# Substitutions in a minibinder against an Aquimarina sugar ABC transporter ATPase

The starting design is an 84-residue, three-helix minibinder that lays its first helix across the target, with both ends of its chain also making contact. The target is a sugar ABC transporter ATPase from Aquimarina, possibly just one domain of it.

Target: MSDTYISIVPTKIEKGKAAMLAEKFKSKLITDKIISKDCTPSENVASILVNNDDKFKSLENNKLEIVTNRKVFENGGNGLVEITCSKCDFDIIESNWMDAVEEWYYDSGKDDFRCPNCSNQTSITEYLFNPQWGFSELGFTFWNWPEFTEKFVSEIENLLGSKVGIVYGRI

Starting binder: SIIISKSPKSYRFQLAVLIEPVEDLIAQAERRGDEEALRELREQLAILQGYHDAMSAGLAGLLDPEEVRAALKRAAAVVERLRQ

Co-folded model of the target and the binder:
């Protein structure tokens, strides 16, 4: 029995605001009765799900986990299809790109990665990961939840003042 | 398949990432009472945590990178088998 998760990860947040945004997010979901105070799904949860179904409420592990520390939101250690340069679309999957991820994760200031094709040098976080990853100090991980509607995702983007990445994972 | 890079420069990150599914599988094994899986997973967790702690304490130079890579591979194989 594998656990799965969906992480909603804002792509840009103002430094020092993770805790405030996390509380804003949690309060909205409680007010809308999507979650209870203990971060488990509540009576209106089906309304934000593509399948419009709340049967997952009976699972033992179905909590929202709120992350307010620096984290790489990834797919559970599962393989990537590609990582492409935002300037030239060159796939860097065969490179030592993970070294730059290490630098980002530990906040060393040395997370730049030079594209071997076009020489563009940017943070590894500006490369396009497929499947999607998230690099942030804030994220919302929904354990064993079904997929969210686009309407819900848009509402969360408006609430947080940031575009979000949707990161799917499996353990 | 779990990604394991050949480059030692990212081993601390790789250890941190792999610990999460190991811990989740431990919680699953506890719920179903699978003592054999628990013993195996706890052994892997102790090894991964030990390397991660040593690297976080600045002691990476005292570690054999081939042994760390082998530990990552062993733990990944256990995770792959048990999450089926």
């Amino acid at each position: 029995m594998s656990d799965t998760y969906i992480s909603i990860v804002p792509t840009k947040i103002e430094k020092g605001k993770a805790a405030m945004l996390a509380e804003k997010f949690k309060s909205k979901l409680i007010t809308d009765k999507i979650i209870s105070k203990d971060c488990t799904p509540s009576e209106n949860v089906a309304s934000i799900l593509v399948n419009n179904d709340d049967k997952f409420k009976s699972l033992e592990n179905n909590k929202l986990e709120i992350v307010t520390n620096r984290k790489v939101f990834e797919n559970g250690g599962n393989g990537l299809v590609e990582i492409t340069c935002s300037k030239c679309d060159f796939d860097i999957i065969e490179s030592n790109w993970m070294d730059a991820v290490e630098e980002w994760y530990y906040d060393s200031g040395k997370d730049d990665f030079r594209c071997p094709n076009c020489s563009n040098q940017t943070s590894i976080t500006e490369y396009l990961f497929n499947p999607q990853w998230g690099f942030s100090e804030l994220g919302f991980t929904f354990w064993n939840w079904p997929e969210f509607t686009e309407k819900f995702v848009s509402e969360i983007e408006n609430l947080l003042g940031s575009k979000v990445g949707i990161v799917y994972g499996r353990i | 398949s779990i990604i394991i890079s050949k480059s030692p420069k990212s081993y601390r990150f790789q250890l941190a990432v792999l610990i999460e599914p190991v811990e989740d599988l431990i919680a699953q094994a506890e719920r179903r009472g699978d003592e054999e899986a628990l013993r195996e997973l706890r052994e892997q967790l102790a090894i991964l945590q030990g390397y991660h702690d040593a690297m976080s304490a600045g002691l990476a130079g005292l570690l054999d990178p081939e042994e760390v890579r082998a530990a990552l591979k062993r733990a990944a194989a256990v995770v792959e088998r048990l999450r089926q």

At one end of the binder's first helix, Arg12 and Phe13 meet the target helix running from Met98 to Tyr106. Farther along, binder Pro21 and Asp24 lie against target Ile171, as does Arg83 from the third helix.

Every structure and effect on binding described here is computed, not measured. Each variant is built on the running best and compared with it.

## Ser5→Asp and Arg83→Asp

Binder Ser5 rests on target Met98, while Arg83 hydrogen-bonds to target Ser2, Asn78 and the Arg170 backbone. The variant underperforms the starting design by a wide margin in silico, and the model cannot place it reliably. A short acid probably cannot span Arg83's partners, though Asp5 may share the blame.

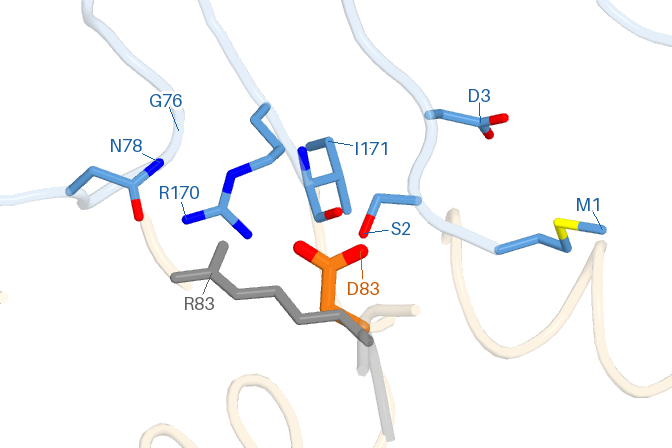
Arg83→Asp overlaid on the earlier pose near target Ser2, Asn78 and Arg170, with the old side chain gray, the new one orange and target residues blue. The close-ups each come from a single predicted structure, whose polar contacts are dashed; a bond that most other predictions lack is treated as absent in the text.

## Ser7→His

Ser7, in the binder's opening loop, hydrogen-bonds to target Asp99. With histidine there, the design badly underperforms in silico. No dependable binding mode emerges, perhaps because the ring needs more room than this spot offers.

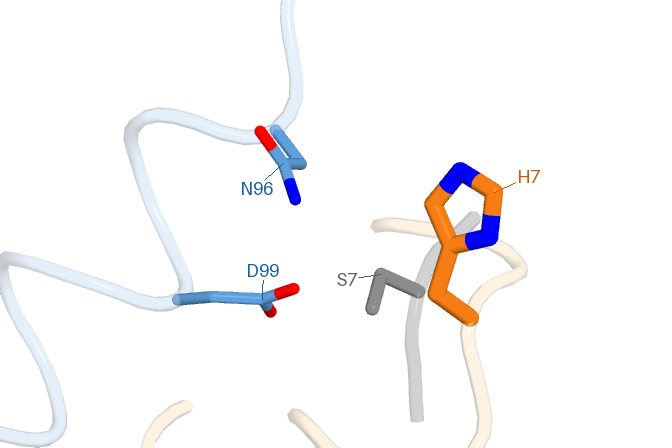
Ser7→His beside target Asn96 and Asp99.

## Lys9→Ser and Arg83→Leu

Binder Lys9 lies against target Asp99, and Arg83 has its polar network beside target Ile171. In silico, this pair also underperforms severely and leaves the placement uncertain. Leucine's side chain cannot hydrogen-bond, and serine removes a positive charge near an acid; either could matter.

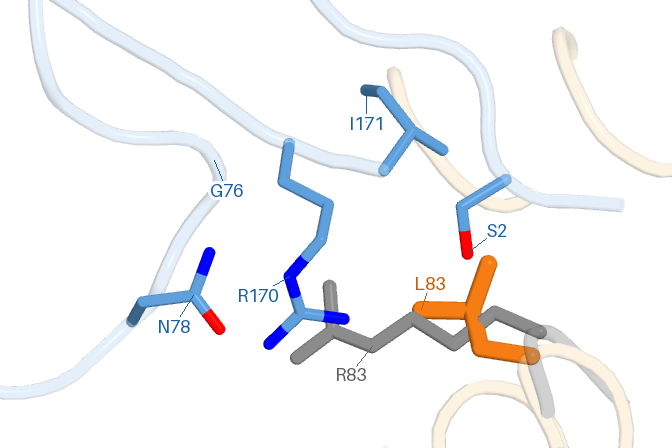
Arg83→Leu overlaid on the earlier pose near target Asn78, Arg170 and Ile171.

## Lys9→Leu and Phe13→Met

Lys9 is replaced along with Phe13, whose ring nestles among target Val72, Met98, Val101, Glu102 and Tyr105. The result underperforms heavily in silico, with no trustworthy complex. Flexible methionine may fill that pocket less well than a flat ring, but the loss of Lys9 confounds the comparison.

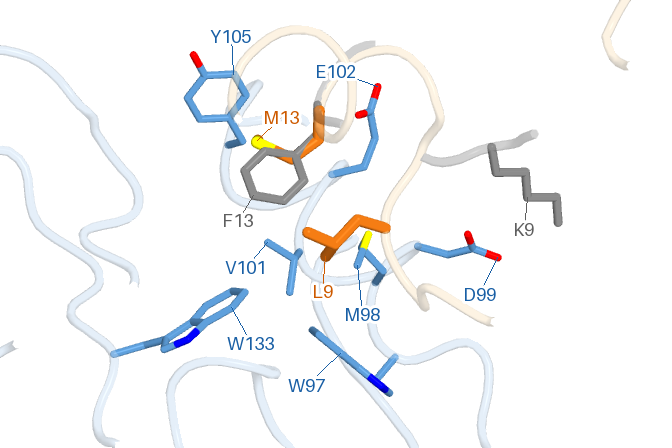
Phe13→Met and Lys9→Leu overlaid on the earlier pose near target Met98, Asp99, Val101 and Tyr105.

## Asp24→His

Binder Asp24 touches target Ile171 but sits close to another negative charge, target Asp3. This variant outperforms the starting design by a large margin in silico and becomes the running best. His24 hydrogen-bonds to Asp3 and packs against it, target Trp143 and Ile171. The likely benefit is that repulsion gives way to a hydrogen bond while the ring covers more surface.

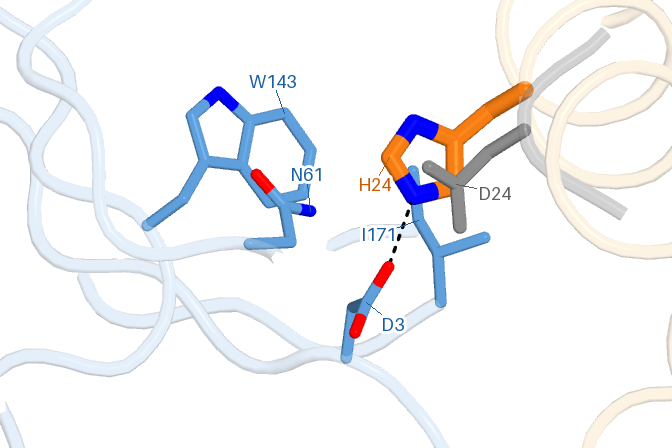
Asp24→His with target Asp3, Trp143 and Ile171.

## Ser10→Ile and Pro21→Tyr

Binder Ser10 contacts target Met98, and Pro21 contacts target Ile171. Together the substitutions outperform the running best in silico, and both are carried forward.

Tyr21 keeps the Ile171 contact, spreads over target Glu74, Gly76 and Gly77, and hydrogen-bonds to Glu74 and the Gly77 backbone. Glycines leave backbone exposed, which suits a flat ring with a polar tip. Ile10 only grazes target Glu102, so tyrosine is the likelier contributor, although it is not tested alone. Binder Tyr11 also engages target Met98 and Asp99 as Ser7 and Lys9 let go of Asp99, suggesting that Ser7's hydrogen bond is dispensable.

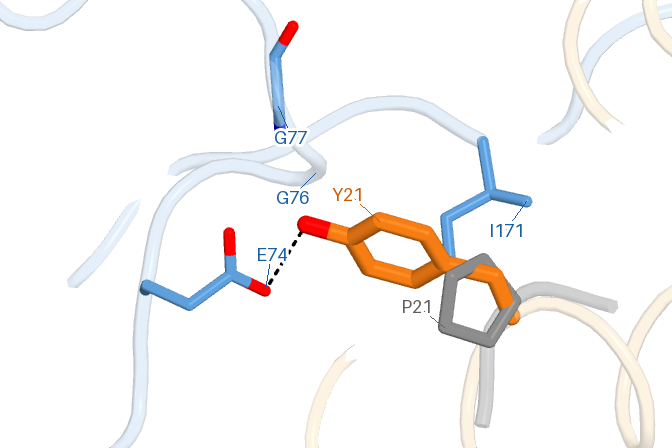
Pro21→Tyr with target Glu74, Gly76, Gly77 and Ile171.

## Ile10→Asp and Tyr21→Val

Binder Ile10 is at the edge of the interface, while Tyr21 covers the target's glycine loop. Replacing both produces a design that greatly underperforms in silico. Val21 still touches target Gly76 and Ile171 but loses tyrosine's hydrogen bonds. Asp10 also brings negative charge near target Glu102, so both changes plausibly hurt.

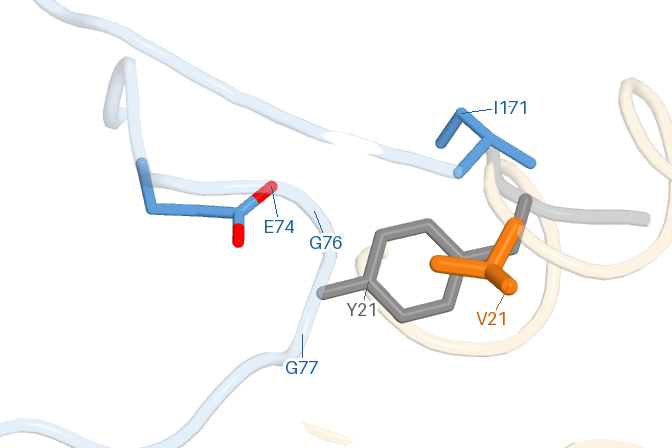
Tyr21→Val with target Glu74, Gly76, Gly77 and Ile171.

## Arg12→Phe and Arg31→Asn

Binder Arg12 lies along target Tyr105 and Tyr106 and hydrogen-bonds to the Tyr105 backbone; Arg31 forms a salt bridge with target Asp3. The variant underperforms sharply in silico and has no convincing docked position. Removing positive charges that face an acidic surface may be responsible, but the substitutions cannot be separated.

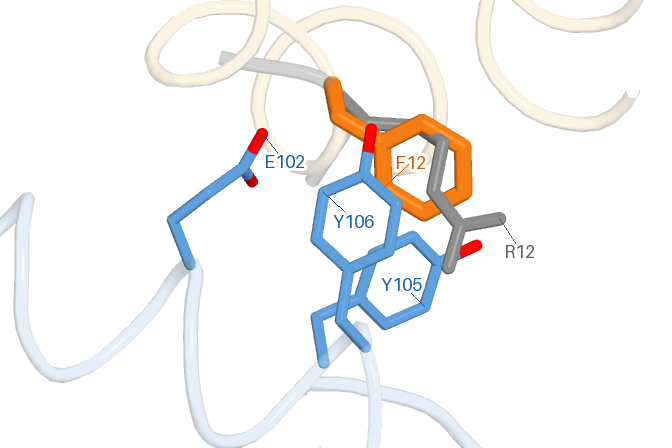
Arg12→Phe overlaid on the earlier pose near target Glu102, Tyr105 and Tyr106.

## Ile10→Ala and Gln28→Arg

Binder Ile10 skims target Glu102, and Gln28 hydrogen-bonds to target Asp3 and the Met1 backbone. This combination outperforms the running best in silico and takes its place.

Arg28 forms a salt bridge with Asp3, touches target Ser2 and hydrogen-bonds to the backbones of Met1 and Ile171. Ala10 settles against target Met98, and binder Ser7 and Lys9 regain target Asp99. Better charge pairing, a closer fit around the small alanine, or both could explain the gain.

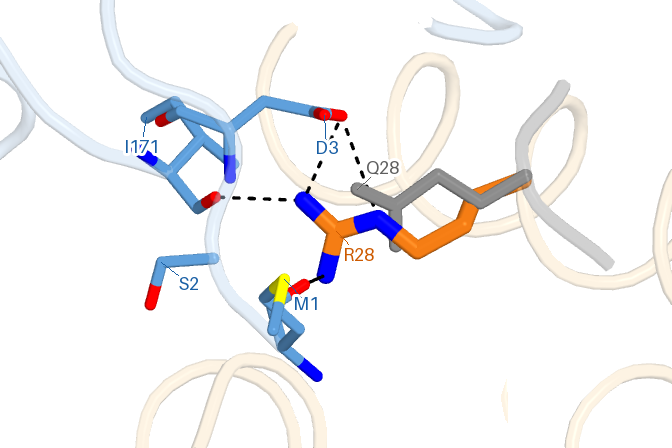
Gln28→Arg with target Met1, Ser2, Asp3 and Ile171.

## Ser56→Asp

Ser56, on the binder's second helix, has no persistent contact with the target. The substitution makes no appreciable difference in silico and is not kept. Aspartate finds no lasting partner either, as might be expected outside the interface.

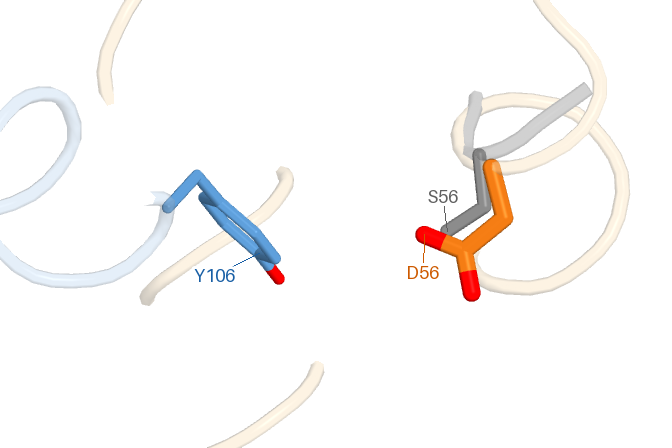
Ser56→Asp with target Tyr106.

## Arg12→Gln and Phe13→Asn

Binder Arg12 rests on target Tyr106, with Phe13 in the neighboring pocket. In silico the variant drastically underperforms, and its position on the target is unresolved. Small, polar asparagine seems a poor match for a largely hydrophobic pocket, although Gln12 may contribute.

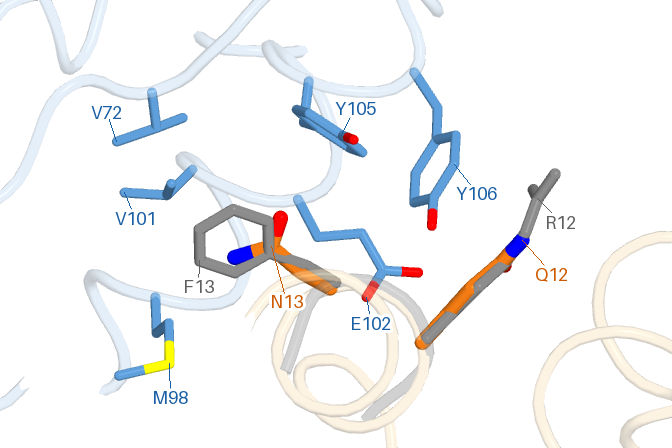
Phe13→Asn and Arg12→Gln overlaid on the earlier pose near target Val72, Met98, Val101 and Tyr106.

## Phe13→Tyr

Here only Phe13 changes, in its pocket between target Val72 and the helix carrying Met98 and Tyr105. The variant ties with the running best in silico, so phenylalanine stays. Tyr13 reproduces the same contacts, suggesting that the ring does the work and the hydroxyl is merely tolerated.

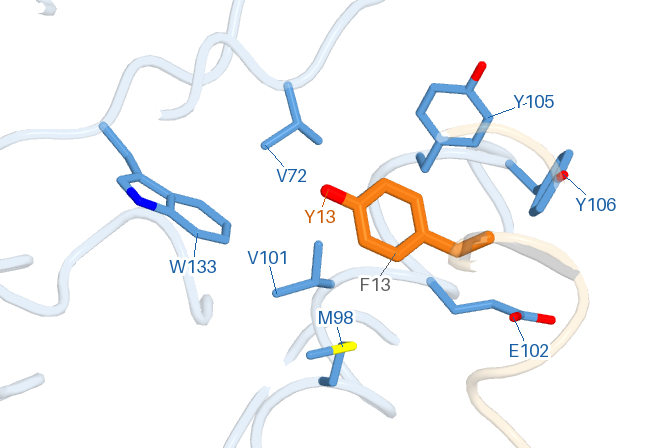
Phe13→Tyr with target Val72, Met98, Val101, Glu102 and Tyr105.

## Ser1→Gln and Arg83→Lys

Binder Ser1 brushes target Gly77 and Gly79. Arg83's hydrogen-bond partners now include target Asn78 and the backbones of Gly76, Gly77 and Arg170. Performance in silico is essentially unchanged, and neither substitution is retained.

Gln1 remains peripheral. Lys83 keeps the bonds to target Ser2, Gly76 and Asn78 and the packing on Ile171. Given the aspartate and leucine variants, a long, positive hydrogen-bond donor appears to suit this position, despite the nearby charge of target Arg170.

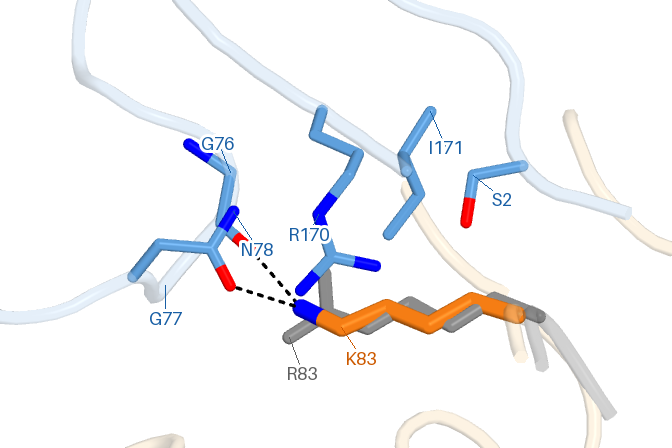
Arg83→Lys with target Ser2, Gly76, Asn78, Arg170 and Ile171.

## Arg12→His and Arg32→Lys

Binder Arg12 packs against target Tyr106, and its backbone hydrogen-bonds to that residue and Glu102. Arg32 pairs with target Glu60. This variant comes out level in silico, leaving the running best in place.

His12 preserves those contacts and adds a side-chain hydrogen bond to Tyr106, so a full positive charge is apparently not essential here. Lys32 loses the salt bridge with no evident net cost.

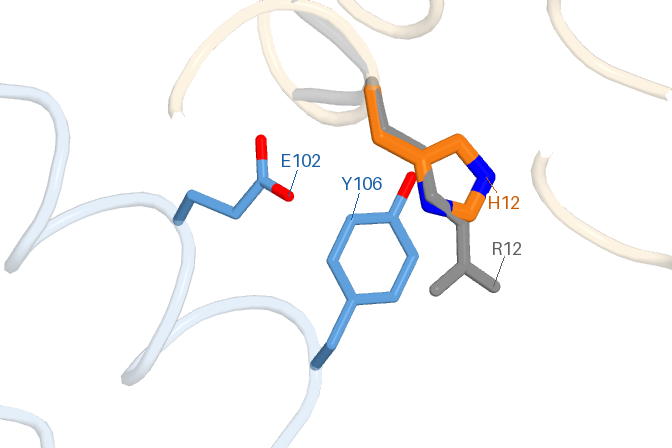
Arg12→His with target Glu102 and Tyr106.

## Ser1→Gln and Ala10→Ser

Binder Ser1 has only glancing contact with the target's glycine loop, while Ala10 sits against target Met98. The pair neither outperforms nor underperforms in silico and is set aside. Gln1 again stays at the margin, and Ser10 keeps the Met98 contact, consistent with either small side chain fitting.

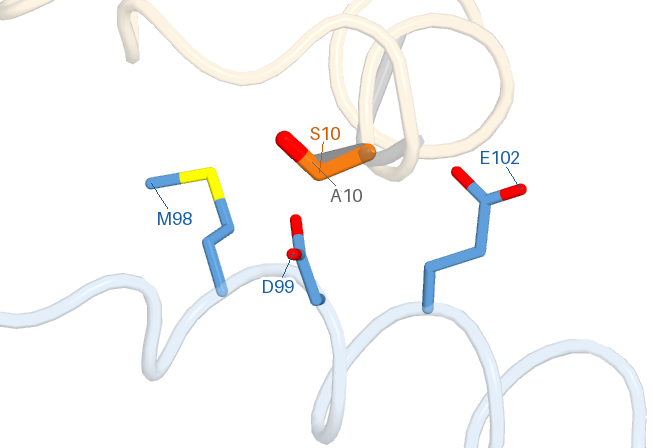
Ala10→Ser with target Met98, Asp99 and Glu102.

## Arg12→Tyr

Arg12, the binder residue lying on target Tyr106, now changes alone. Tyrosine underperforms in silico. It packs against target Tyr105 and Tyr106, but its backbone no longer bonds to Tyr106, and binder His52 loses its hydrogen bond to the same residue. A ring bulkier than histidine's may disturb this polar arrangement, which would also fit the earlier phenylalanine variant.

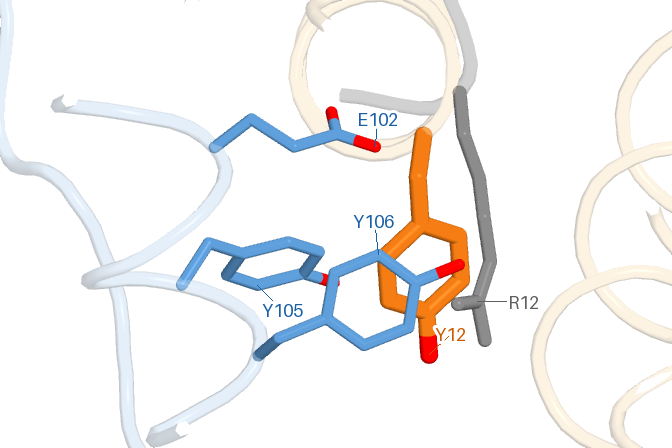
Arg12→Tyr with target Glu102, Tyr105 and Tyr106.

## Ala16→Trp and Glu80→His

Binder Ala16 sits against target Tyr105, and Glu80 just reaches target Gly77. The resulting design underperforms the running best in silico. Trp16 contacts target Lys71 and hydrogen-bonds to Tyr105, while His80 has no stable partner. Binder Arg12 loses its backbone bonds to target Glu102 and Tyr106, so the indole may wedge the helix away, though His80 cannot be ruled out.

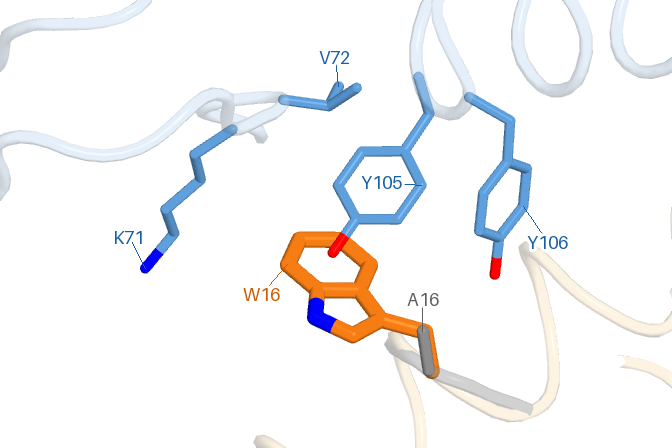
Ala16→Trp with target Lys71, Val72, Tyr105 and Tyr106.

## Leu25→Phe and Arg28→Leu

Binder Leu25 touches target Ile171, and Arg28 bonds to target Met1, Asp3 and Ile171. In silico the variant roughly matches the running best and is not adopted. Phe25 keeps the Ile171 contact, but Leu28 gives up the salt bridge and hydrogen bonds. The contacts do not explain the tie: phenylalanine may compensate, or Arg28 may matter less than its network suggests.

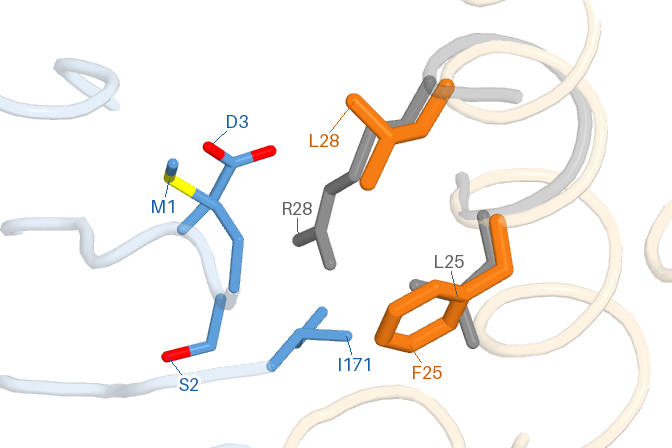
Arg28→Leu and Leu25→Phe with target Met1, Ser2, Asp3 and Ile171.

## The overall best design

The best design carries Ser10→Ala, Pro21→Tyr, Asp24→His and Gln28→Arg. It far outperforms the starting design in silico, and its interface is predicted with confidence.

Final binder: SIIISKSPKAYRFQLAVLIEYVEHLIARAERRGDEEALRELREQLAILQGYHDAMSAGLAGLLDPEEVRAALKRAAAVVERLRQ

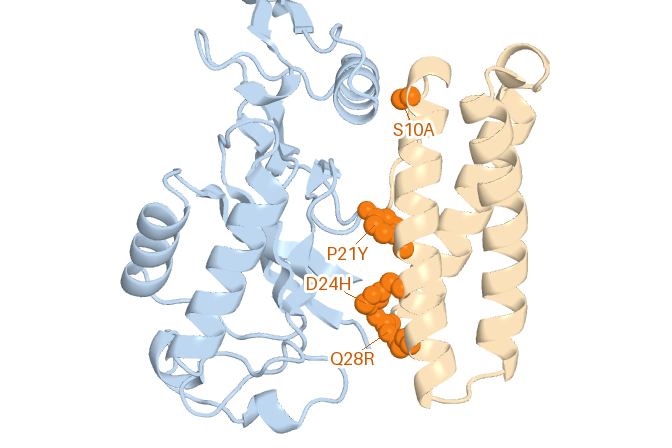
The final complex, with the target pale blue, the binder pale orange and side chains that differ from the start as orange spheres.

## What this target wants from a binder

Against the target's Met98 to Tyr106 helix, the predictions favor an aromatic anchor at binder position 13, either phenylalanine or tyrosine. Around it they favor serine at 7, alanine or serine at 10, arginine or histidine at 12, and probably a small residue at 16. Avoid histidine at 7 and tyrosine at 12, and be wary of tryptophan at 16, even though it adds contacts.

Around target Asp3, Ile171 and the glycine loop, the predictions favor tyrosine at binder position 21 and long, basic arginine or lysine at 83, though both rest on paired substitutions. Arginine at 28 fits but appears replaceable, and positions 1, 32 and 56 tolerate the changes tried. The clearest predicted gain comes at position 24: avoid an acid facing target Asp3, and use histidine, which can hydrogen-bond to it while packing against Trp143 and Ile171.